User: An arginine stands out, beside a histidine, at a largely hydrophobic site on a Rap1a immunity protein domain-containing protein from Pseudomonadota. How does this 63-residue minibinder meet that site?

Target: MRQYILAILLSVLSAMSIAREAPAAAEKRDWIFSGFELIEALEGRSGDGMSGEAGRIVSNARAIAYIAGVADAASGARWCGAGNVLRHELVDRVYTYLRSLASDRLKGSASSLVVEGLAEAFPCRAN

Starting binder: FVEMLIKDYKVLIEEFKKRGNKEAEEQGKKDLAELKKNADKDPLAGMKAQGRLIPLAAILAAQ

Here is the predicted structure of the unmutated complex.
């Protein structure tokens, strides 16, 4: 039944909304994403009040642009292989990394976590 | 990946049409046509289309 798929998605969204978002939202860094906020954006829930499929698209596009900008800034220093990795591969590896983290790690800056995920997936060869 | 992008472009095009943004609607149609034209010819067609979708999504969010 297709209803079970929709119910599972709704349950996941509800469970994630219970997380401690208030401390991250109350911090003086309202121009940067927390790990929680980046996951929400990747999953289509940060459409800035825009609903439906359009909201999901806007939310996901924000997240992709955020990750691409961080990846560009850190390329060659913190992670390597930019010429051999497609954008959606970067995004998929970062998403997988974020989903592997404990909740207290996700309270931190999304930019730092993105770099950590890229460095793990595409390490630079020292020496 | 390409099929998901085609679906997303169609959603954005319809949204711009509803809001009367003819310039963004036409740009979305052009970008979608380019994706469909190149999907089998250019292994990077999907990545390029995703890159062009992002500014369209930003325009929609600003409306």
């Amino acid at each position: 039944m297709r209803q079970y798929i929709l119910a599972i998605l709704l349950s996941v969204l509800s469970a994630m909304s219970i997380a401690r978002e208030a401390p991250a939202a109350a911090e003086k860094r309202d121009w940067i994403f927390s790990g929680f906020e980046l996951i929400e954006a990747l999953e289509g829930r940060s459409g800035d009040g825009m609903s439906g499929e359009a909201g999901r698209i806007v939310s996901n596009a924000r997240a992709i642009a955020y990750i691409a900008g961080v990846a560009d800034a850190a390329s060659g220093a913190r992670w390597c292989g930019a010429g051999n990795v497609l954008r959606h591969e970067l995004v998929d590896r970062v998403y997988t990394y974020l989903r592997s983290l404990a909740s207290d790690r996700l309270k931190g800056s999304a930019s730092s976590l993105v770099v950590e995920g890229l460095a793990e997936a595409f390490p630079c060869r020292a020496n | 990946f390409v099929e998901m992008l085609i679906k997303d472009y169609k959603v954005l095009i319809e949204e711009f049409k509803k809001r009367g943004n003819k310039e963004a609607e036409e740009q979305g149609k052009k970008d979608l046509a380019e994706l469909k034209k190149n999907a089998d010819k250019d292994p990077l067609a999907g990545m390029k289309a995703q890159g062009r979708l992002i500014p369209l999504a930003a325009i929609l969010a600003a409306q």

Expert: All structures and outcomes here are computed predictions, not laboratory measurements. The binder's first helix lies against target Glu53, Ala54 and Ile57, while its third reaches target Met50, Val58, Ile64, Leu86 and Arg87. Each trial changes the best binder so far, called the reference.

User: What happens with p.Asp8Tyr, p.Val11Leu, p.Gly51Ile and p.Ala57Leu?

Expert: They are predicted to destabilize the complex greatly. Binder Asp8 originally forms a salt bridge with target Arg56, which tyrosine cannot do. All four side chains grow, so crowding is plausible, but the variant has no reliable placement.

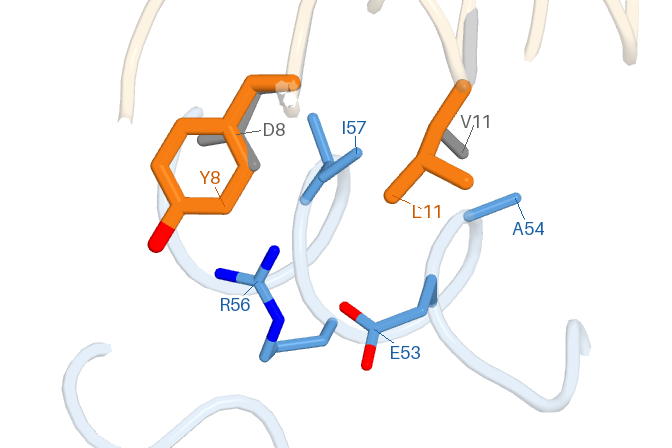
Changes p.Val11Leu and p.Asp8Tyr overlaid on the earlier pose, with old side chains gray, new ones orange, and target Glu53, Ala54, Arg56 and Ile57 blue. Only one of the repeated predictions is pictured each time, with dashes for its possible hydrogen bonds; a bond that most other predictions lack is treated as absent in the text.

User: And p.Asp8Asn with p.Met47Asp?

Expert: This pair is predicted to improve binding greatly and becomes the reference. Binder Asn8 gives up the salt bridge but still rests on target Ile57. In the third helix, binder Asp47 keeps methionine's contacts and adds hydrogen bonds to target His88 and the backbone of Arg87 and His88. A carboxylate accepts such bonds well, which may explain the gain, though neither change is tested alone.

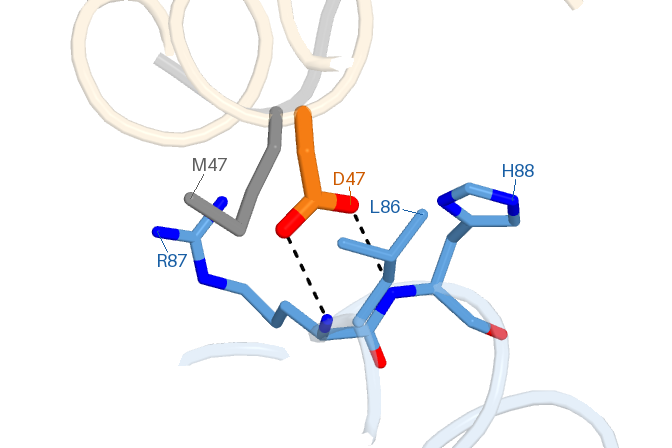
Change p.Met47Asp beside target Leu86, Arg87 and His88.

User: What about p.Lys7His, p.Leu12Tyr, p.Leu53Ile and p.Ile54Val?

Expert: The variant is far inferior by the score. In the reference, binder Lys7 pairs with target Glu53, while binder Leu12 and Ile54 cover target Ile57 and Ile64. Both charge pairing and hydrophobic fit may suffer, but the new arrangement is uncertain.

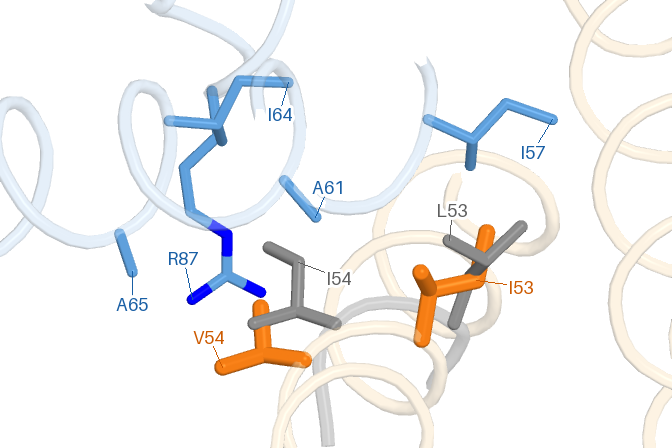
Changes p.Ile54Val and p.Leu53Ile near target Ile57, Ala61 and Ile64.

User: How do p.Val11Tyr and p.Gln50Glu fare?

Expert: They are expected to reduce affinity sharply. Binder Val11 nestles among target Glu53, Ala54 and Ile57, and binder Gln50 hydrogen-bonds to target Arg87. No dependable pose emerges; perhaps tyrosine is too large for valine's niche.

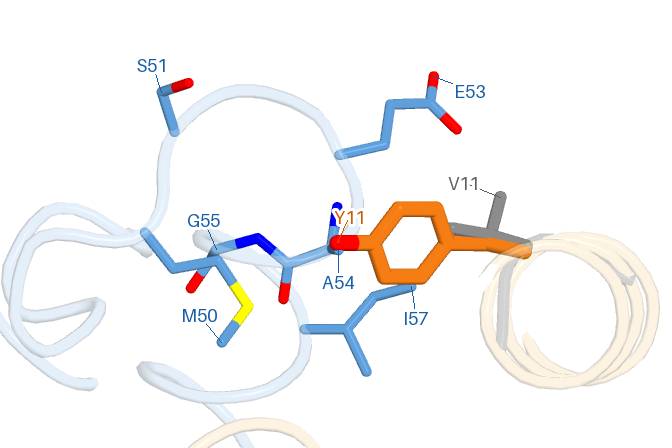
Change p.Val11Tyr overlaid on the earlier pose, near target Glu53, Ala54 and Ile57.

User: What do p.Asp47Tyr and p.Ala61Arg do?

Expert: Together they are predicted to be strongly deleterious. Tyrosine removes the carboxylate that bonds to target His88, and arginine brings bulk and charge where alanine only grazes target Met50 and Val58. Either could be responsible, as the new contacts are unresolved.

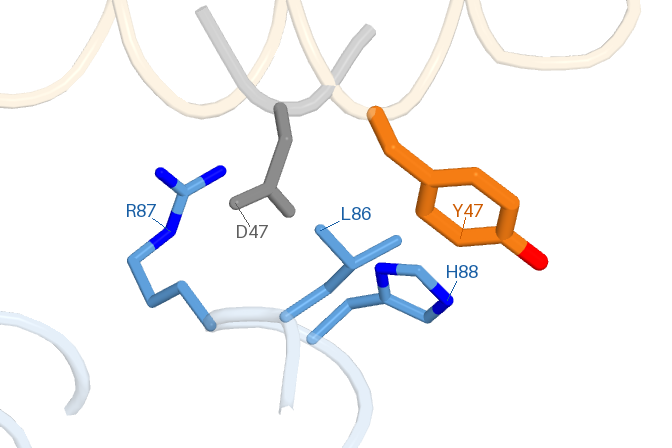
Change p.Asp47Tyr beside target Leu86, Arg87 and His88.

User: And p.Val11Leu, p.Leu53Tyr, p.Ala57Gln and p.Leu60Tyr?

Expert: These are predicted to impair binding severely. Binder Ala57 and Leu60 normally meet the nonpolar target residues Val58 and Met50. Larger, more polar replacements may fit poorly there, though the variant cannot be placed with confidence.

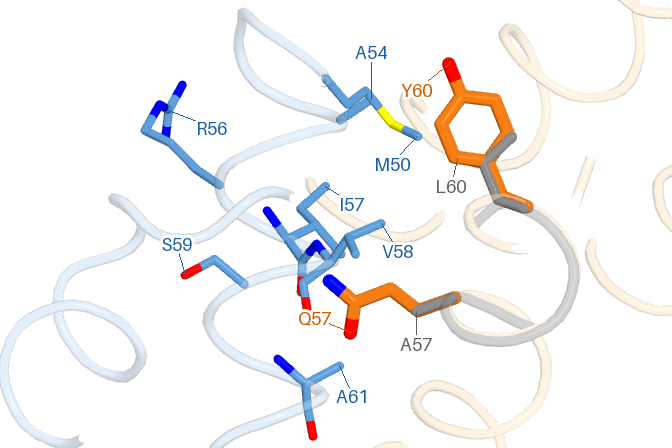
Changes p.Ala57Gln and p.Leu60Tyr overlaid on the earlier pose, near target Met50, Ile57 and Val58.

User: What follows from p.Leu12Thr and p.Leu53Trp?

Expert: A large destabilization of the complex is predicted. Binder Trp53 gains packing against target Ile57 and Ala61, but the smaller binder Thr12 hardly reaches that isoleucine. Binder Leu60 and Ala61 take over from Ala57 against target Val58, and binder Asp47 loses its hydrogen bonds to target His88. This suggests that the new packing comes at the expense of the polar anchor.

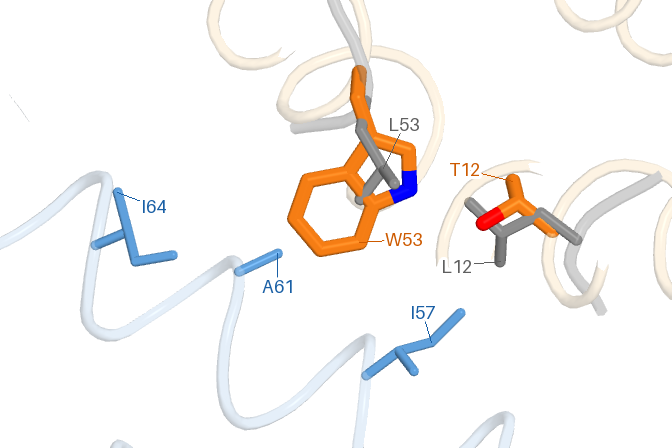
Changes p.Leu53Trp and p.Leu12Thr near target Ile57, Ala61 and Ile64.

User: How about p.Glu14Lys and p.Pro55Val?

Expert: They are predicted to be beneficial, and both enter the reference. Neither position contacts the target steadily, before or after, but binder Ile54 now also packs against target Ala61. Proline disrupts helical hydrogen bonding, so replacing it may steady the third helix, although the lysine could also contribute.

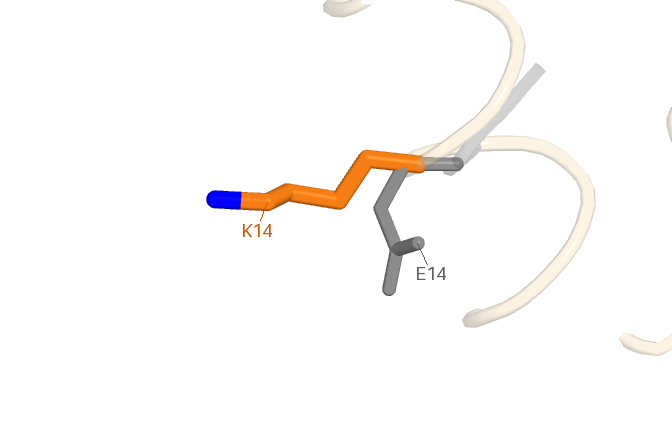
Change p.Glu14Lys, with no target residue close enough to draw.

User: What about p.Leu44Phe with p.Ile54Val?

Expert: This variant is inferior by the score. Binder Phe44 meets target Leu86 more fully than leucine does, and binder Val54 still touches target Ala61 and Ile64. However, binder Gln50 loses its hydrogen bond to target Arg87. That loss, or valine's smaller surface, may outweigh the added packing.

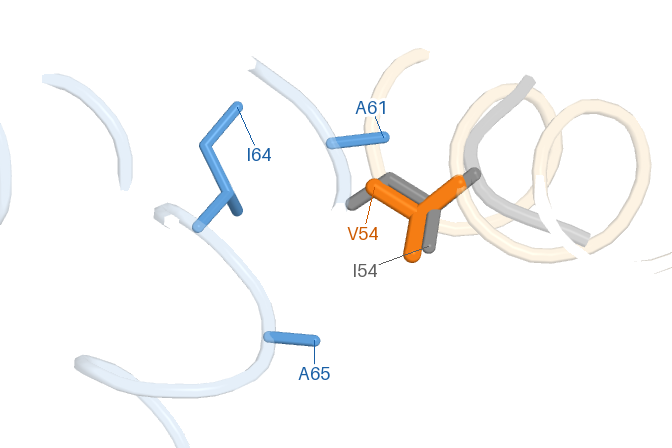
Change p.Ile54Val near target Ala61, Ile64 and Ala65.

User: And p.Phe1Ile, p.Lys7Leu, p.Leu12Lys and p.Ile54Val?

Expert: Affinity is expected to be much reduced. The binder loses the terminal ring that leans on target His88, and gains a charge where leucine covers target Ile57. Both look unfavorable, but no trustworthy pose is available to confirm this.

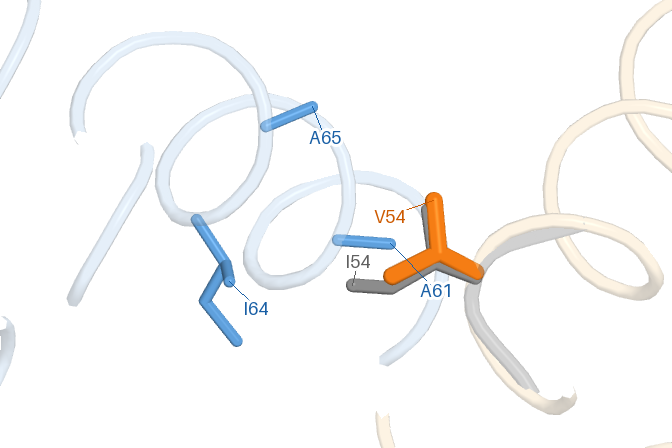
Change p.Ile54Val overlaid on the earlier pose, near target Ala61, Ile64 and Ala65.

User: What comes of p.Phe1Tyr, p.Val11Leu, p.Ile54Phe and p.Leu60Val?

Expert: The combination is predicted to be highly deleterious. It reshapes four packing residues and leaves the binder's position uncertain. Binder Ile54 already fits against target Ala61 and Ile64, so a rigid ring may crowd that spot.

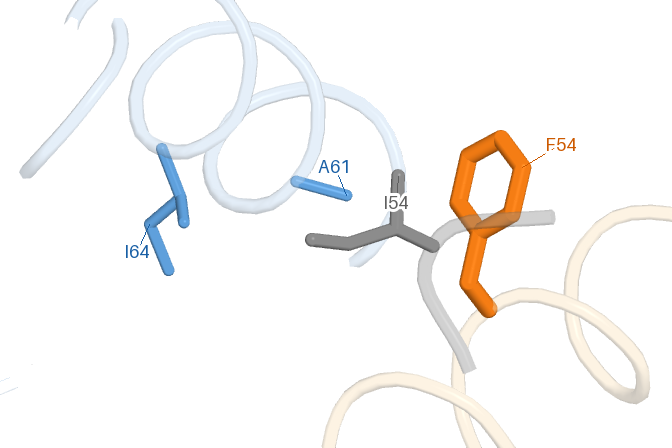
Change p.Ile54Phe beside target Ala61 and Ile64.

User: How do p.Phe1His and p.Leu12Met compare with the reference?

Expert: They are far inferior by the score. Binder His1 and Met12 keep their predecessors' partners, target His88 and Ile57, while binder Asp47 loses its hydrogen bond to the target His88 backbone. That may contribute, but the contacts only partly explain so large a drop.

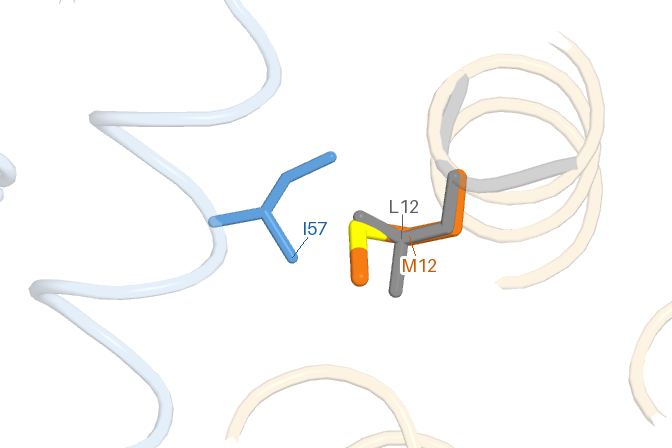
Change p.Leu12Met beside target Ile57, with the old binder overlaid on the new pose.

User: What about p.Phe1Gln, p.Asn8Val, p.Leu12Met and p.Glu15Phe?

Expert: They are predicted to destabilize the complex markedly. The original residues cover target His88, Ile57 and Ala54, and their replacements have no reliable arrangement. Losing one ring and adding another along the first helix may spoil the fit.

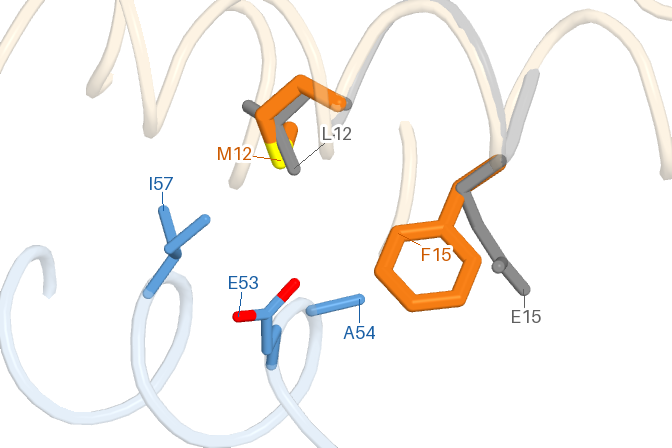
Changes p.Glu15Phe and p.Leu12Met overlaid on the earlier pose, near target Glu53, Ala54 and Ile57.

User: And p.Phe1Tyr with p.Leu60Ile?

Expert: Binding is predicted to be greatly impaired. Yet binder Tyr1 still rests on target His88, and binder Ile60 on target Met50. The added hydroxyl or shifted branch might matter, but the contacts do not explain the result.

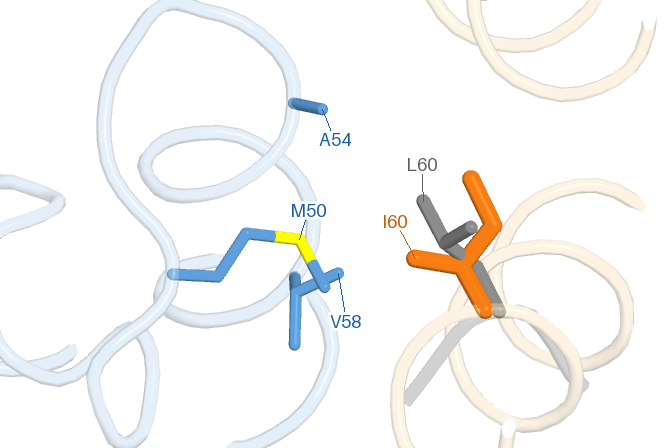
Change p.Leu60Ile near target Met50, Ala54 and Val58.

User: What if p.Phe1Tyr comes with p.Asp47Glu?

Expert: That pair is expected to reduce affinity steeply. Binder Glu47 keeps the hydrogen bonds to target Arg87 and His88, though its packing shifts from target His88 to Leu86. Its extra methylene may strain the geometry. Binder Tyr1 still touches target His88, but every variant carrying it fares poorly, so it is equally suspect.

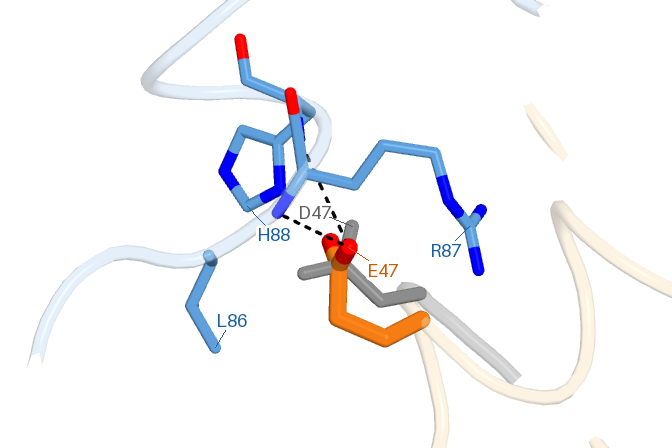
Change p.Asp47Glu beside target Leu86, Arg87 and His88.

User: How do p.Arg19Trp and p.Gln50Glu fare?

Expert: They are predicted to be about neutral, so the reference stays. Binder Glu50 turns a hydrogen bond with target Arg87 into a salt bridge but no longer packs against target Ile64. Binder Trp19 loses arginine's faint contact with target Met50. These gains and losses may cancel.

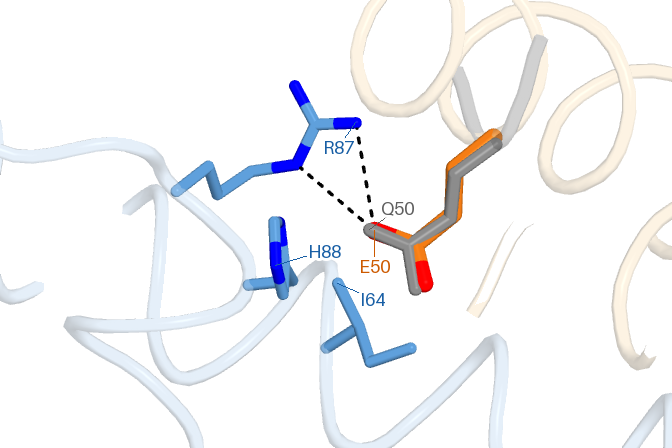
Change p.Gln50Glu near target Ile64, Arg87 and His88.

User: What about p.Phe1Leu, p.Asn8Tyr, p.Gln50Tyr and p.Leu60Trp?

Expert: By the score, this variant is far inferior. Bulky rings replace the residues facing target Ile57, Ile64 and Met50, while the ring against target His88 disappears. A shape mismatch is plausible, though the pose is too uncertain to locate it.

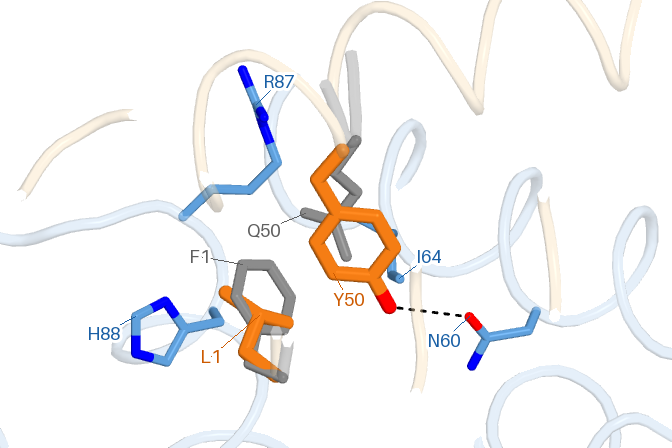
Changes p.Gln50Tyr and p.Phe1Leu near target Asn60, Ile64, Arg87 and His88.

User: And p.Tyr9His, p.Leu44Glu, p.Gln50Glu and p.Arg52Lys?

Expert: These are expected to enhance affinity and join the reference. Binder Glu50 now forms the salt bridge with target Arg87 while staying against target Ile64, and binder Leu53 settles onto target Ile57. Binder Glu44 only brushes target Leu86, as leucine does, and binder positions 9 and 52 still make no steady contact. Charge pairing with intact packing may explain the gain, but no single change can be credited.

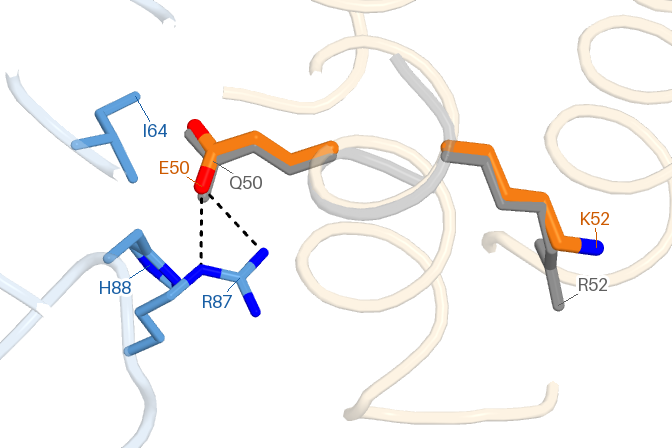
Changes p.Gln50Glu and p.Arg52Lys with target Ile64, Arg87 and His88.

User: Which design is best overall?

Expert: The current reference: FVEMLIKNHKVLIKEFKKRGNKEAEEQGKKDLAELKKNADKDPEAGDKAEGKLIVLAAILAAQ

It carries p.Asp8Asn, p.Tyr9His, p.Glu14Lys, p.Leu44Glu, p.Met47Asp, p.Gln50Glu, p.Arg52Lys and p.Pro55Val. It is far superior to the start by the score, and its interface is predicted with confidence.

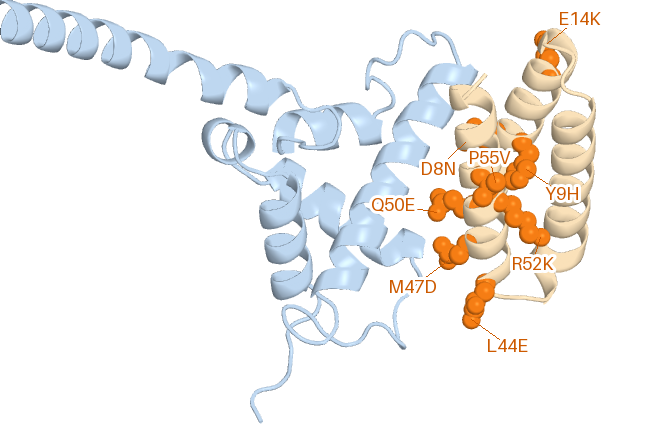
The whole final complex, with the target pale blue, the binder pale orange and side chains that differ from the start as orange spheres.

User: What does this target want from a binder?

Expert: The predictions favor a polar anchor beside closely fitted hydrophobic packing. At the anchor, the short carboxylate of binder Asp47 hydrogen-bonds to target His88, and binder Glu50 pairs with target Arg87, preferably while touching target Ile64. Binder Phe1 adds a plain aromatic ring against that histidine.

Along the target helix bearing Ala54, Ile57, Val58, Ala61 and Ile64, they favor the aliphatic binder residues Val11, Leu12, Leu53, Ile54 and Ala57, with binder Leu60 against target Met50. Binder Lys7, Asn8 and Glu15 supply polar side chains against target Glu53, Ile57 and Ala54, and a third helix without proline may help.

The predictions argue against adding bulk or charge to the hydrophobic face, or disturbing the bonds to target His88. Even conservative swaps at binder positions 1, 11, 12, 54 and 60 appear only in inferior variants, though always alongside other changes, so their individual costs remain uncertain.